# Changes to a nanobody directed at the flagellar protein FlbT

The target was the flagellar protein FlbT from *Oryzomonas rubra*, possibly a single domain of it.

Target sequence: MPLKLTLKPQEKVIIGGAVVKNGASTSHFTIENNVPVLRQADILTEAEATTPCRRIYLALQLMYIDEDNCAVTLPIFSALVDELLEAVPSMKELISKTNQYTLNKEYYQALKQAKKLIAYEEELLINVSKSC

Starting nanobody, numbered sequentially along the chain: QVQLVESGGGLAQAGGSLRLSCAASGRTITWIYAAWFRQPPGKEREFVAAGWWNNPSTYYADSVKGRFTISRDNAKNTVYLQMNSLKPEDTAVYYCAAVVSSDDDSDGARDYWGQGTQVTVSS

Modelled complex:
Amino acid sequence: MPLKLTLKPQEKVIIGGAVVKNGASTSHFTIENNVPVLRQADILTEAEATTPCRRIYLALQLMYIDEDNCAVTLPIFSALVDELLEAVPSMKELISKTNQYTLNKEYYQALKQAKKLIAYEEELLINVSKSC
Amino acid sequence: QVQLVESGGGLAQAGGSLRLSCAASGRTITWIYAAWFRQPPGKEREFVAAGWWNNPSTYYADSVKGRFTISRDNAKNTVYLQMNSLKPEDTAVYYCAAVVSSDDDSDGARDYWGQGTQVTVSS
């Protein structure tokens, strides 16, 4: 199904593994074929990957945008999953679902699950800081 | 454009040590993580070790845990694999791999591989 995109001035988007930065004006176009797309709001930078769940998201993002060259990333993803399962048992079902999508190479669905991991992690951090 | 070049391979005796180096060249690079893989004779390439560039977290295959250590030198854009207590089973071509990115270029984050360096461990 074609995807219509409207990009703000200077907005970045990842399309089929290419990083595209829009120019000075709003742009409108359609992606006619099925390729990986990540809008700027969904792109996590390496500088932002400061927590275990954000590192999981970044690993999935890398595998989603460049599936052909991701042999390096999968072992790191697997290790992060194992560490999180040991450290935070309450995340077990969310992590397992994320891992299932990843093993099935459904990376966009895995990214959507990983957003839930990040949200849960943020709730845990907020609750810890308020319990003083 | 990034090139990874491994060095430090060679012959070692069982129980011995070797230190592999992997130097990156290229203009502006931001490492995300680096890894070592190996391909034993007649076998498929297998994972050895990996580490985040900006984080001390490291990961190892079970067969090398406690014997091998991955490390890096940010100033030299170099990653290392310290291999201690070497076994004949460690004989393989060792490959450096990395995921790197640049905020200012058009390529984003990419996997890069070195050409490999031979390690041979005699009994």

All structures and outcomes described here were computed, and none was measured.

## Trial 1: D103R+S106P

Next to the starting design, which served as the first template, the D103R+S106P variant was predicted to bind about equally well. Neither CDR3 residue had been in steady contact with the target, and the variant could not be positioned reliably. The template was retained.

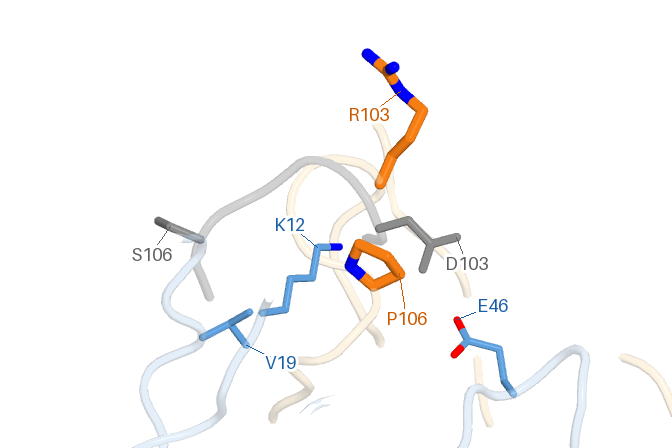
D103R+S106P overlaid on the earlier pose near target K12, V19 and E46, with old side chains gray, new ones orange and target residues blue. Throughout, dashed lines are the polar contacts of just the one model drawn; only those that persist from model to model count as bonds in the text.

## Trial 2: A97F

The model suggested that A97F lowered affinity. The template's small CDR3 alanine rested against target V72, where a phenyl ring may not have fitted, although the variant's placement was too uncertain to confirm this. Alanine was kept.

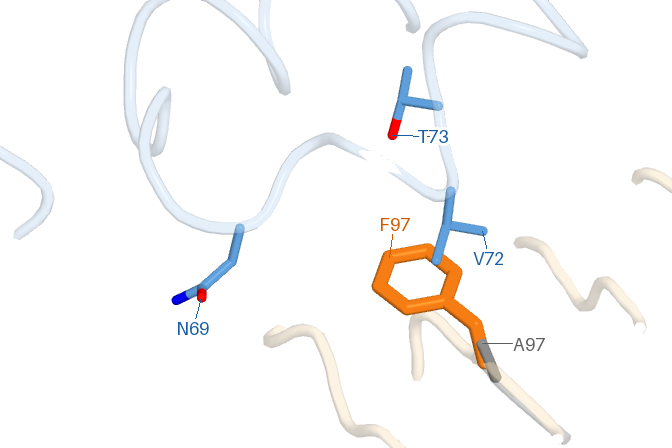
A97F overlaid on the earlier pose, with target N69, V72 and T73.

## Trial 3: W52F

With W52F, predicted binding was enhanced. The CDR2 tryptophan had touched target R55, L58, I76 and L80, whereas phenylalanine kept only R55. Elsewhere, binder F37 reached target P75, binder N54 met target E46, and binder S57 hydrogen-bonded to target R55, while binder Y33 and V99 gave up interactions. The smaller ring may have let its neighbours settle more favorably. This variant became the template.

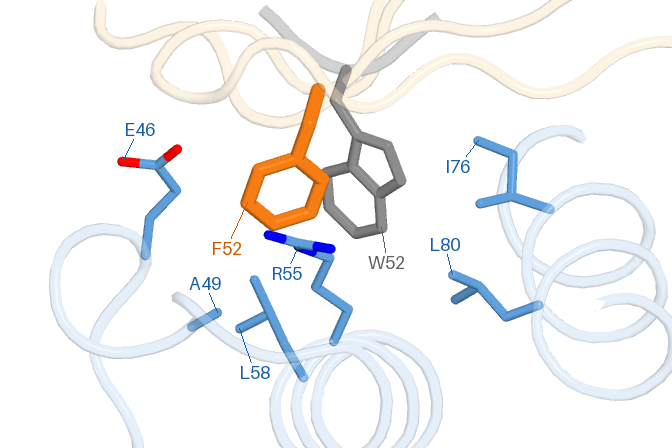
W52F among target E46, A49, R55, L58, I76 and L80.

## Trial 4: N55S+Y59D

Compared with the template, N55S+Y59D was predicted to bind far more weakly. In CDR2, N55 had only grazed the target, but Y59 had lain across target A79, L80 and E83. An aspartate there would remove the ring and bring negative charge near E83. That explanation remained tentative, since two residues changed and no dependable pose emerged. Both changes were discarded.

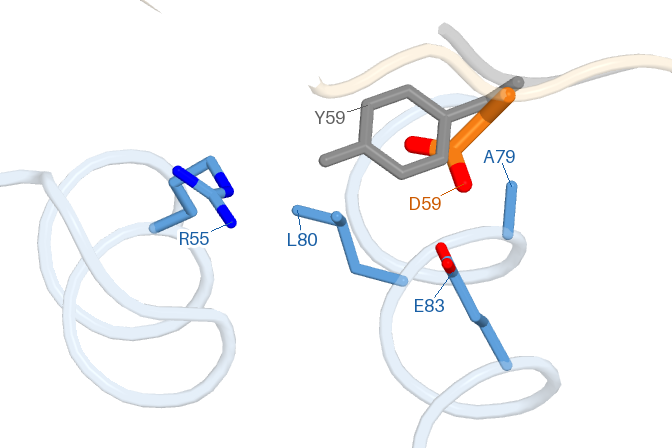
Y59D beside target R55, A79, L80 and E83.

## Trial 5: G108V

Modelled affinity rose with G108V, which was carried forward. The CDR3 glycine had made no lasting contact, whereas valine nestled against target I14, G17 and I65. Covering this nonpolar patch apparently outweighed the lost contact between binder N54 and target E46.

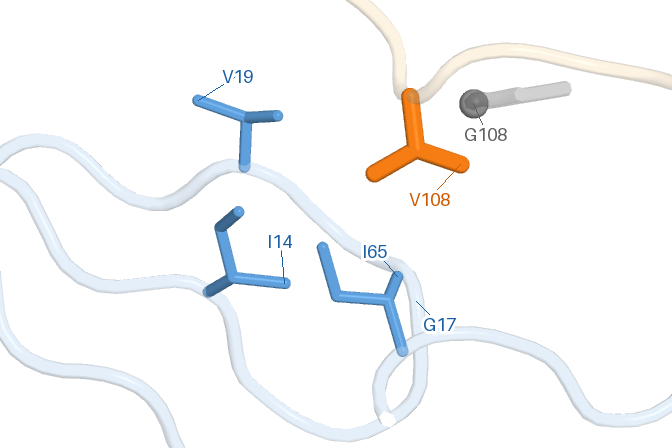
G108V with target I14, G17, V19 and I65.

## Trial 6: Y59F+V108E

Y59F+V108E left predicted binding essentially unaffected. Phenylalanine preserved the tyrosine's contacts and added target I76. Glutamate left the patch that valine had covered and merely brushed target K12, but binder D105 and D107 formed salt bridges with that lysine. These gains may have offset the losses, which included binder S57's hydrogen bond to target R55. The template stood.

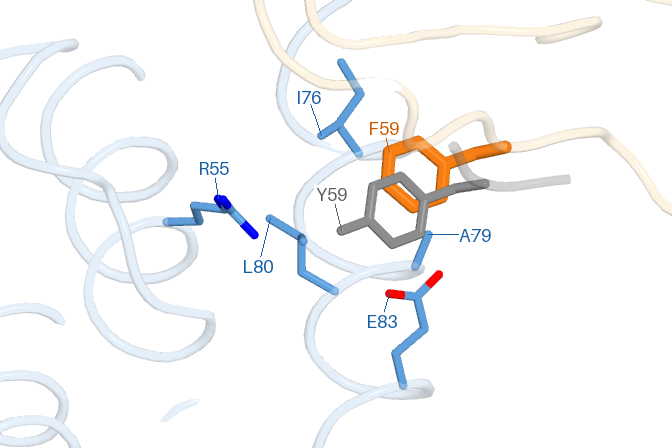
Y59F with target R55, I76, A79, L80 and E83.

## Trial 7: Y33I+S57K

The Y33I+S57K variant was predicted to bind better than the template, and replaced it. In CDR1, isoleucine kept the tyrosine's contacts with target T73 and I76 but lost L62. In CDR2, position 57 exchanged a hydrogen bond to target R55 for a salt bridge with target E83, and binder F52 regained target I76. The charge pair was a plausible benefit, though neither change was tested alone.

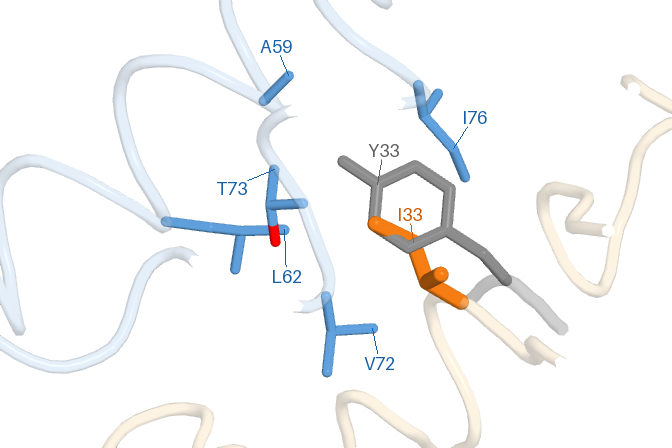
Y33I with target A59, L62, V72, T73 and I76.

## Trial 8: T28D

The model put affinity lower after T28D, and the change was dropped. Neither side chain at this CDR1 position steadily touched the target, so the contacts did not explain the result.

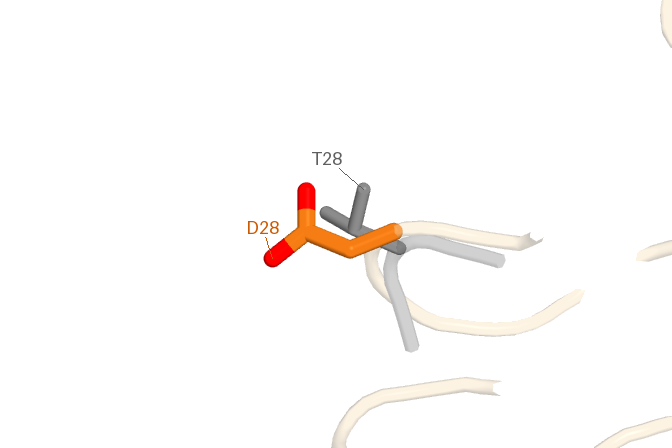
T28D, with no target residue close enough to be drawn.

## Trial 9: Y59R

Predicted binding was greatly diminished by Y59R. Arginine retained target A79 but lost L80, and framework F37 parted from target P75; a few new contacts elsewhere did not compensate. Together with the aspartate and phenylalanine variants, this suggested that the helix surface suited an aromatic ring better than either charge. Tyrosine stayed.

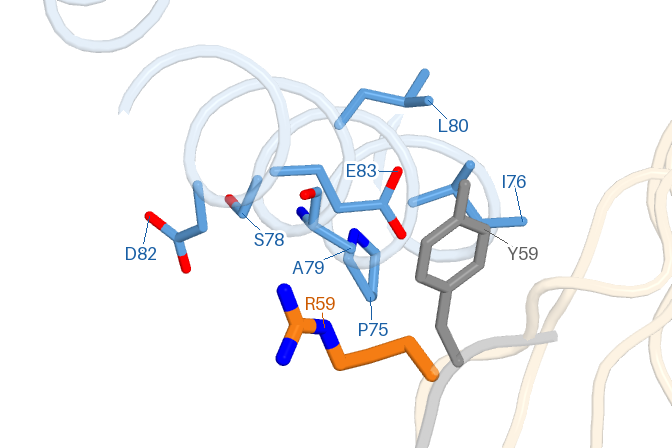
Y59R near target P75, I76, S78, A79, L80, D82 and E83.

## Trial 10: V99N+D107Y

Relative to the template, V99N+D107Y was predicted to bind less well and was set aside. In CDR3, asparagine kept target L62 but lost V72, placing a polar amide at a hydrophobic site. Tyrosine reached target K12, V19 and I43, where aspartate had only skimmed G17 and V19. Either change could have been responsible.

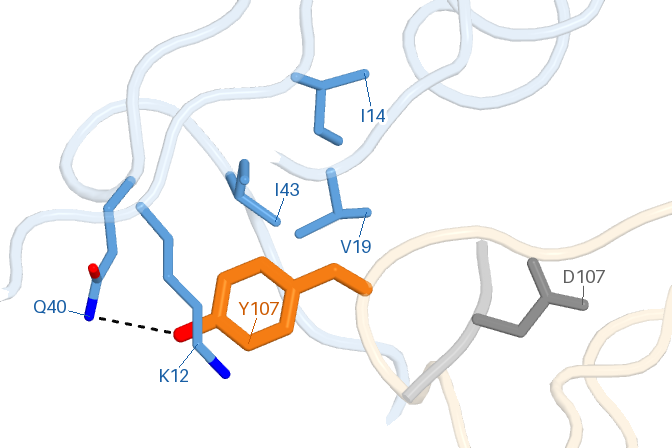
D107Y with target K12, I14, V19, Q40 and I43, the old binder overlaid on the new pose.

## Trial 11: I29F+N55D

The model indicated higher affinity for I29F+N55D, which became the template. CDR1 position 29 had no steady contact before or after. Binder D55 stayed against target R55 as asparagine had, but added a salt bridge, the most visible explanation although it was not isolated. Binder A109 also gained a backbone hydrogen bond to target N69, while binder D111 came close to the similarly charged target D68.

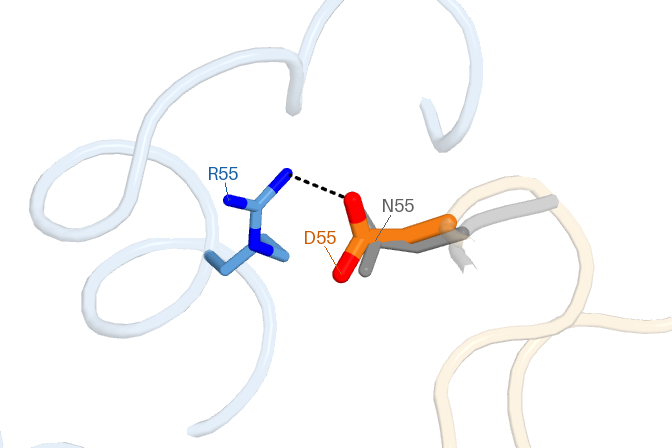
N55D beside target R55.

## Trial 12: V99W+S106E

V99W+S106E sharply reduced predicted binding and was not adopted. Valine had sat against target L62 and V72, while serine had lightly touched target V19. Tryptophan may have been too bulky for the valine's site, but the variant could not be placed with confidence and the glutamate may have contributed.

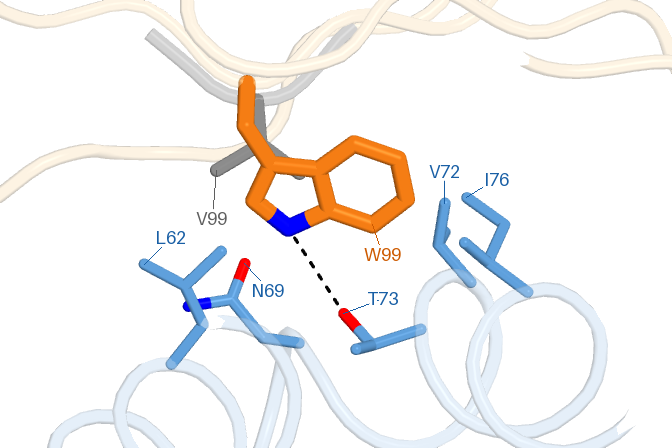
V99W with target L62, N69, V72, T73 and I76.

## Trial 13: D107L

Against the template, D107L was predicted to bind worse, so aspartate remained. Leucine gained hydrophobic contact with target V19 and I43, but hydrogen bonds from binder Y59 to target E83 and from binder A109 to target N69 disappeared. A larger side chain here may have shifted the binder at the expense of other interactions.

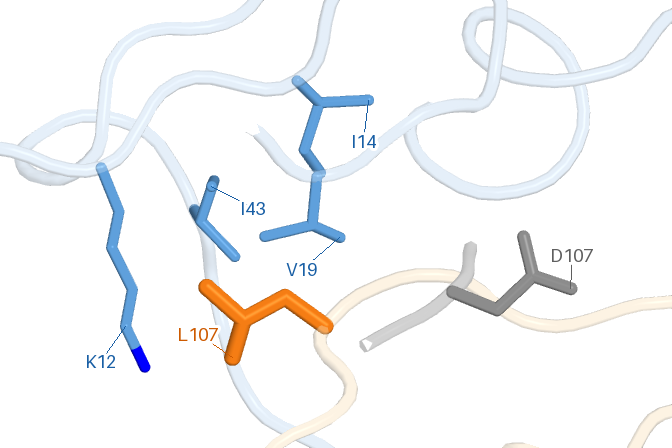
D107L with target K12, I14, V19 and I43, the old binder overlaid on the new pose.

## Trial 14: A97K+S106M

Computed affinity fell steeply with A97K+S106M, and the template was unchanged. Lysine put a long, charged side chain where alanine had met target V72, and methionine replaced a serine at the fringe of target V19. No reliable pose resulted. As with A97F, crowding at position 97 was plausible, though methionine's role was unresolved.

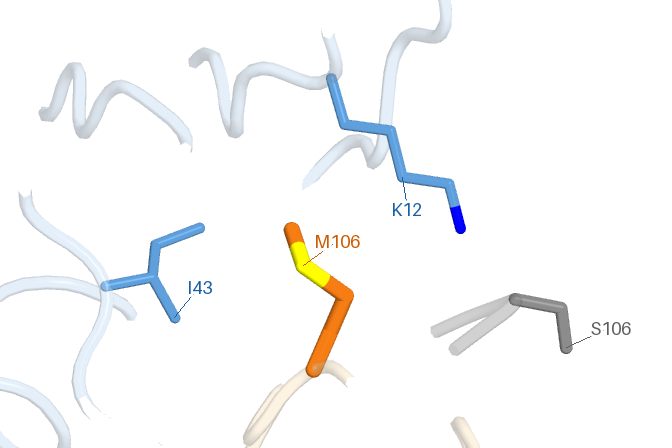
S106M overlaid on the earlier pose, with target K12 and I43.

## Trial 15: I33V+D105S

Predicted binding was weakened by I33V+D105S, and neither change was kept. Valine touched target V72 and I76 in place of isoleucine's T73. Serine, like aspartate, only grazed target K12 and V19, but lacked a charge to complement the lysine. Binder Y59 also lost its hydrogen bond to target E83, and binder V108 its contact with target I65.

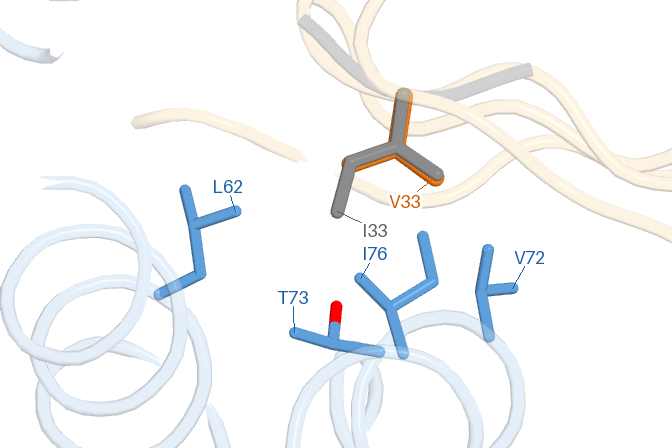
I33V with target L62, V72, T73 and I76.

## Trial 16: D105E+D111A

The D105E+D111A variant was predicted to bind better than the template and was adopted. In CDR3, the longer glutamate formed a salt bridge with target K12, which aspartate had scarcely reached. Alanine removed a negative charge near target D66 and D68 while preserving the backbone hydrogen bond to target N69. Binder R110 gained a hydrogen bond to the backbone of target G17. Both changes made electrostatic sense, but their contributions could not be separated.

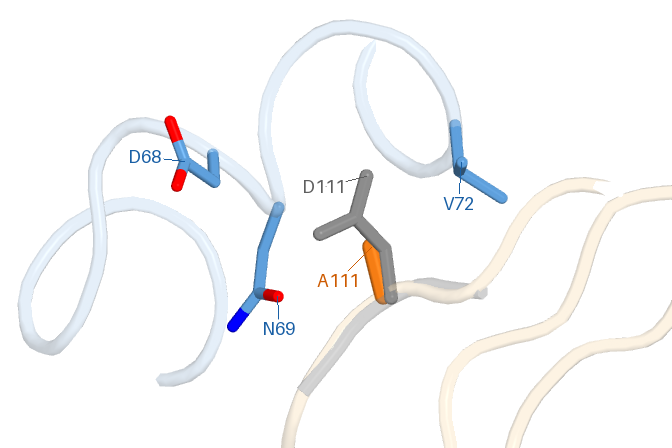
D111A with target D68, N69 and V72.

## The resulting design

The best design carried I29F+Y33I+W52F+N55D+S57K+D105E+G108V+D111A. It was predicted to bind far better than the starting nanobody, with a confidently modelled interface.

Final sequence: QVQLVESGGGLAQAGGSLRLSCAASGRTFTWIIAAWFRQPPGKEREFVAAGFWNDPKTYYADSVKGRFTISRDNAKNTVYLQMNSLKPEDTAVYYCAAVVSSDDESDVARAYWGQGTQVTVSS

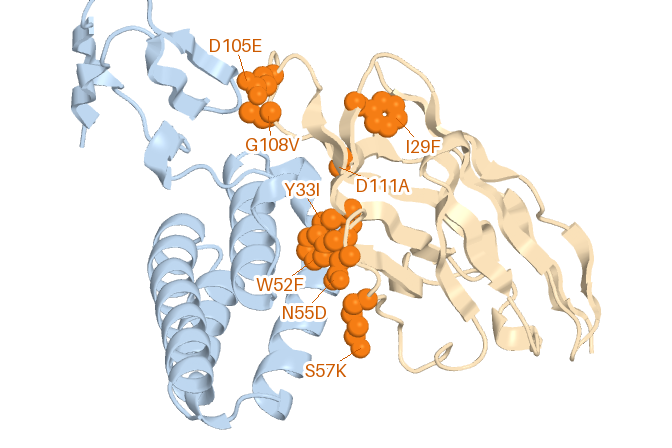
The final complex, with the target pale blue, the binder pale orange and side chains differing from the start as orange spheres.

## What the predictions favored against FlbT

The predictions favored a nonpolar core against the target's helices. Binder I32, F52 and V99 covered target L58 and L62, while framework F37, F47 and W113 covered target V72 and P75. Position 52 did better with phenylalanine than tryptophan, and position 59 appeared to need an aromatic ring over target A79 and L80. The best design also kept isoleucine at 33, alanine at 97 and valine at 99. Valine at 108 improved on glycine and covered target I14 and I65, although glutamate was tolerated alongside Y59F.

Around this core, the favored designs matched charges, pairing binder D55 with target R55, binder K57 with target E83, binder E105 with target K12, and binder R110 with target D66. They also had a neutral residue at binder position 111, beside the target's acidic D66 and D68. The changes behind this pattern were all made in pairs, so their individual value remained inferred.

The predictions argued against charge at binder position 59, bulk at 97, large hydrophobic residues at 107 and aspartate at 28, and less certainly against polar or bulky replacements at 99. Additional contacts at one position were no assurance of better predicted binding when interactions were lost elsewhere.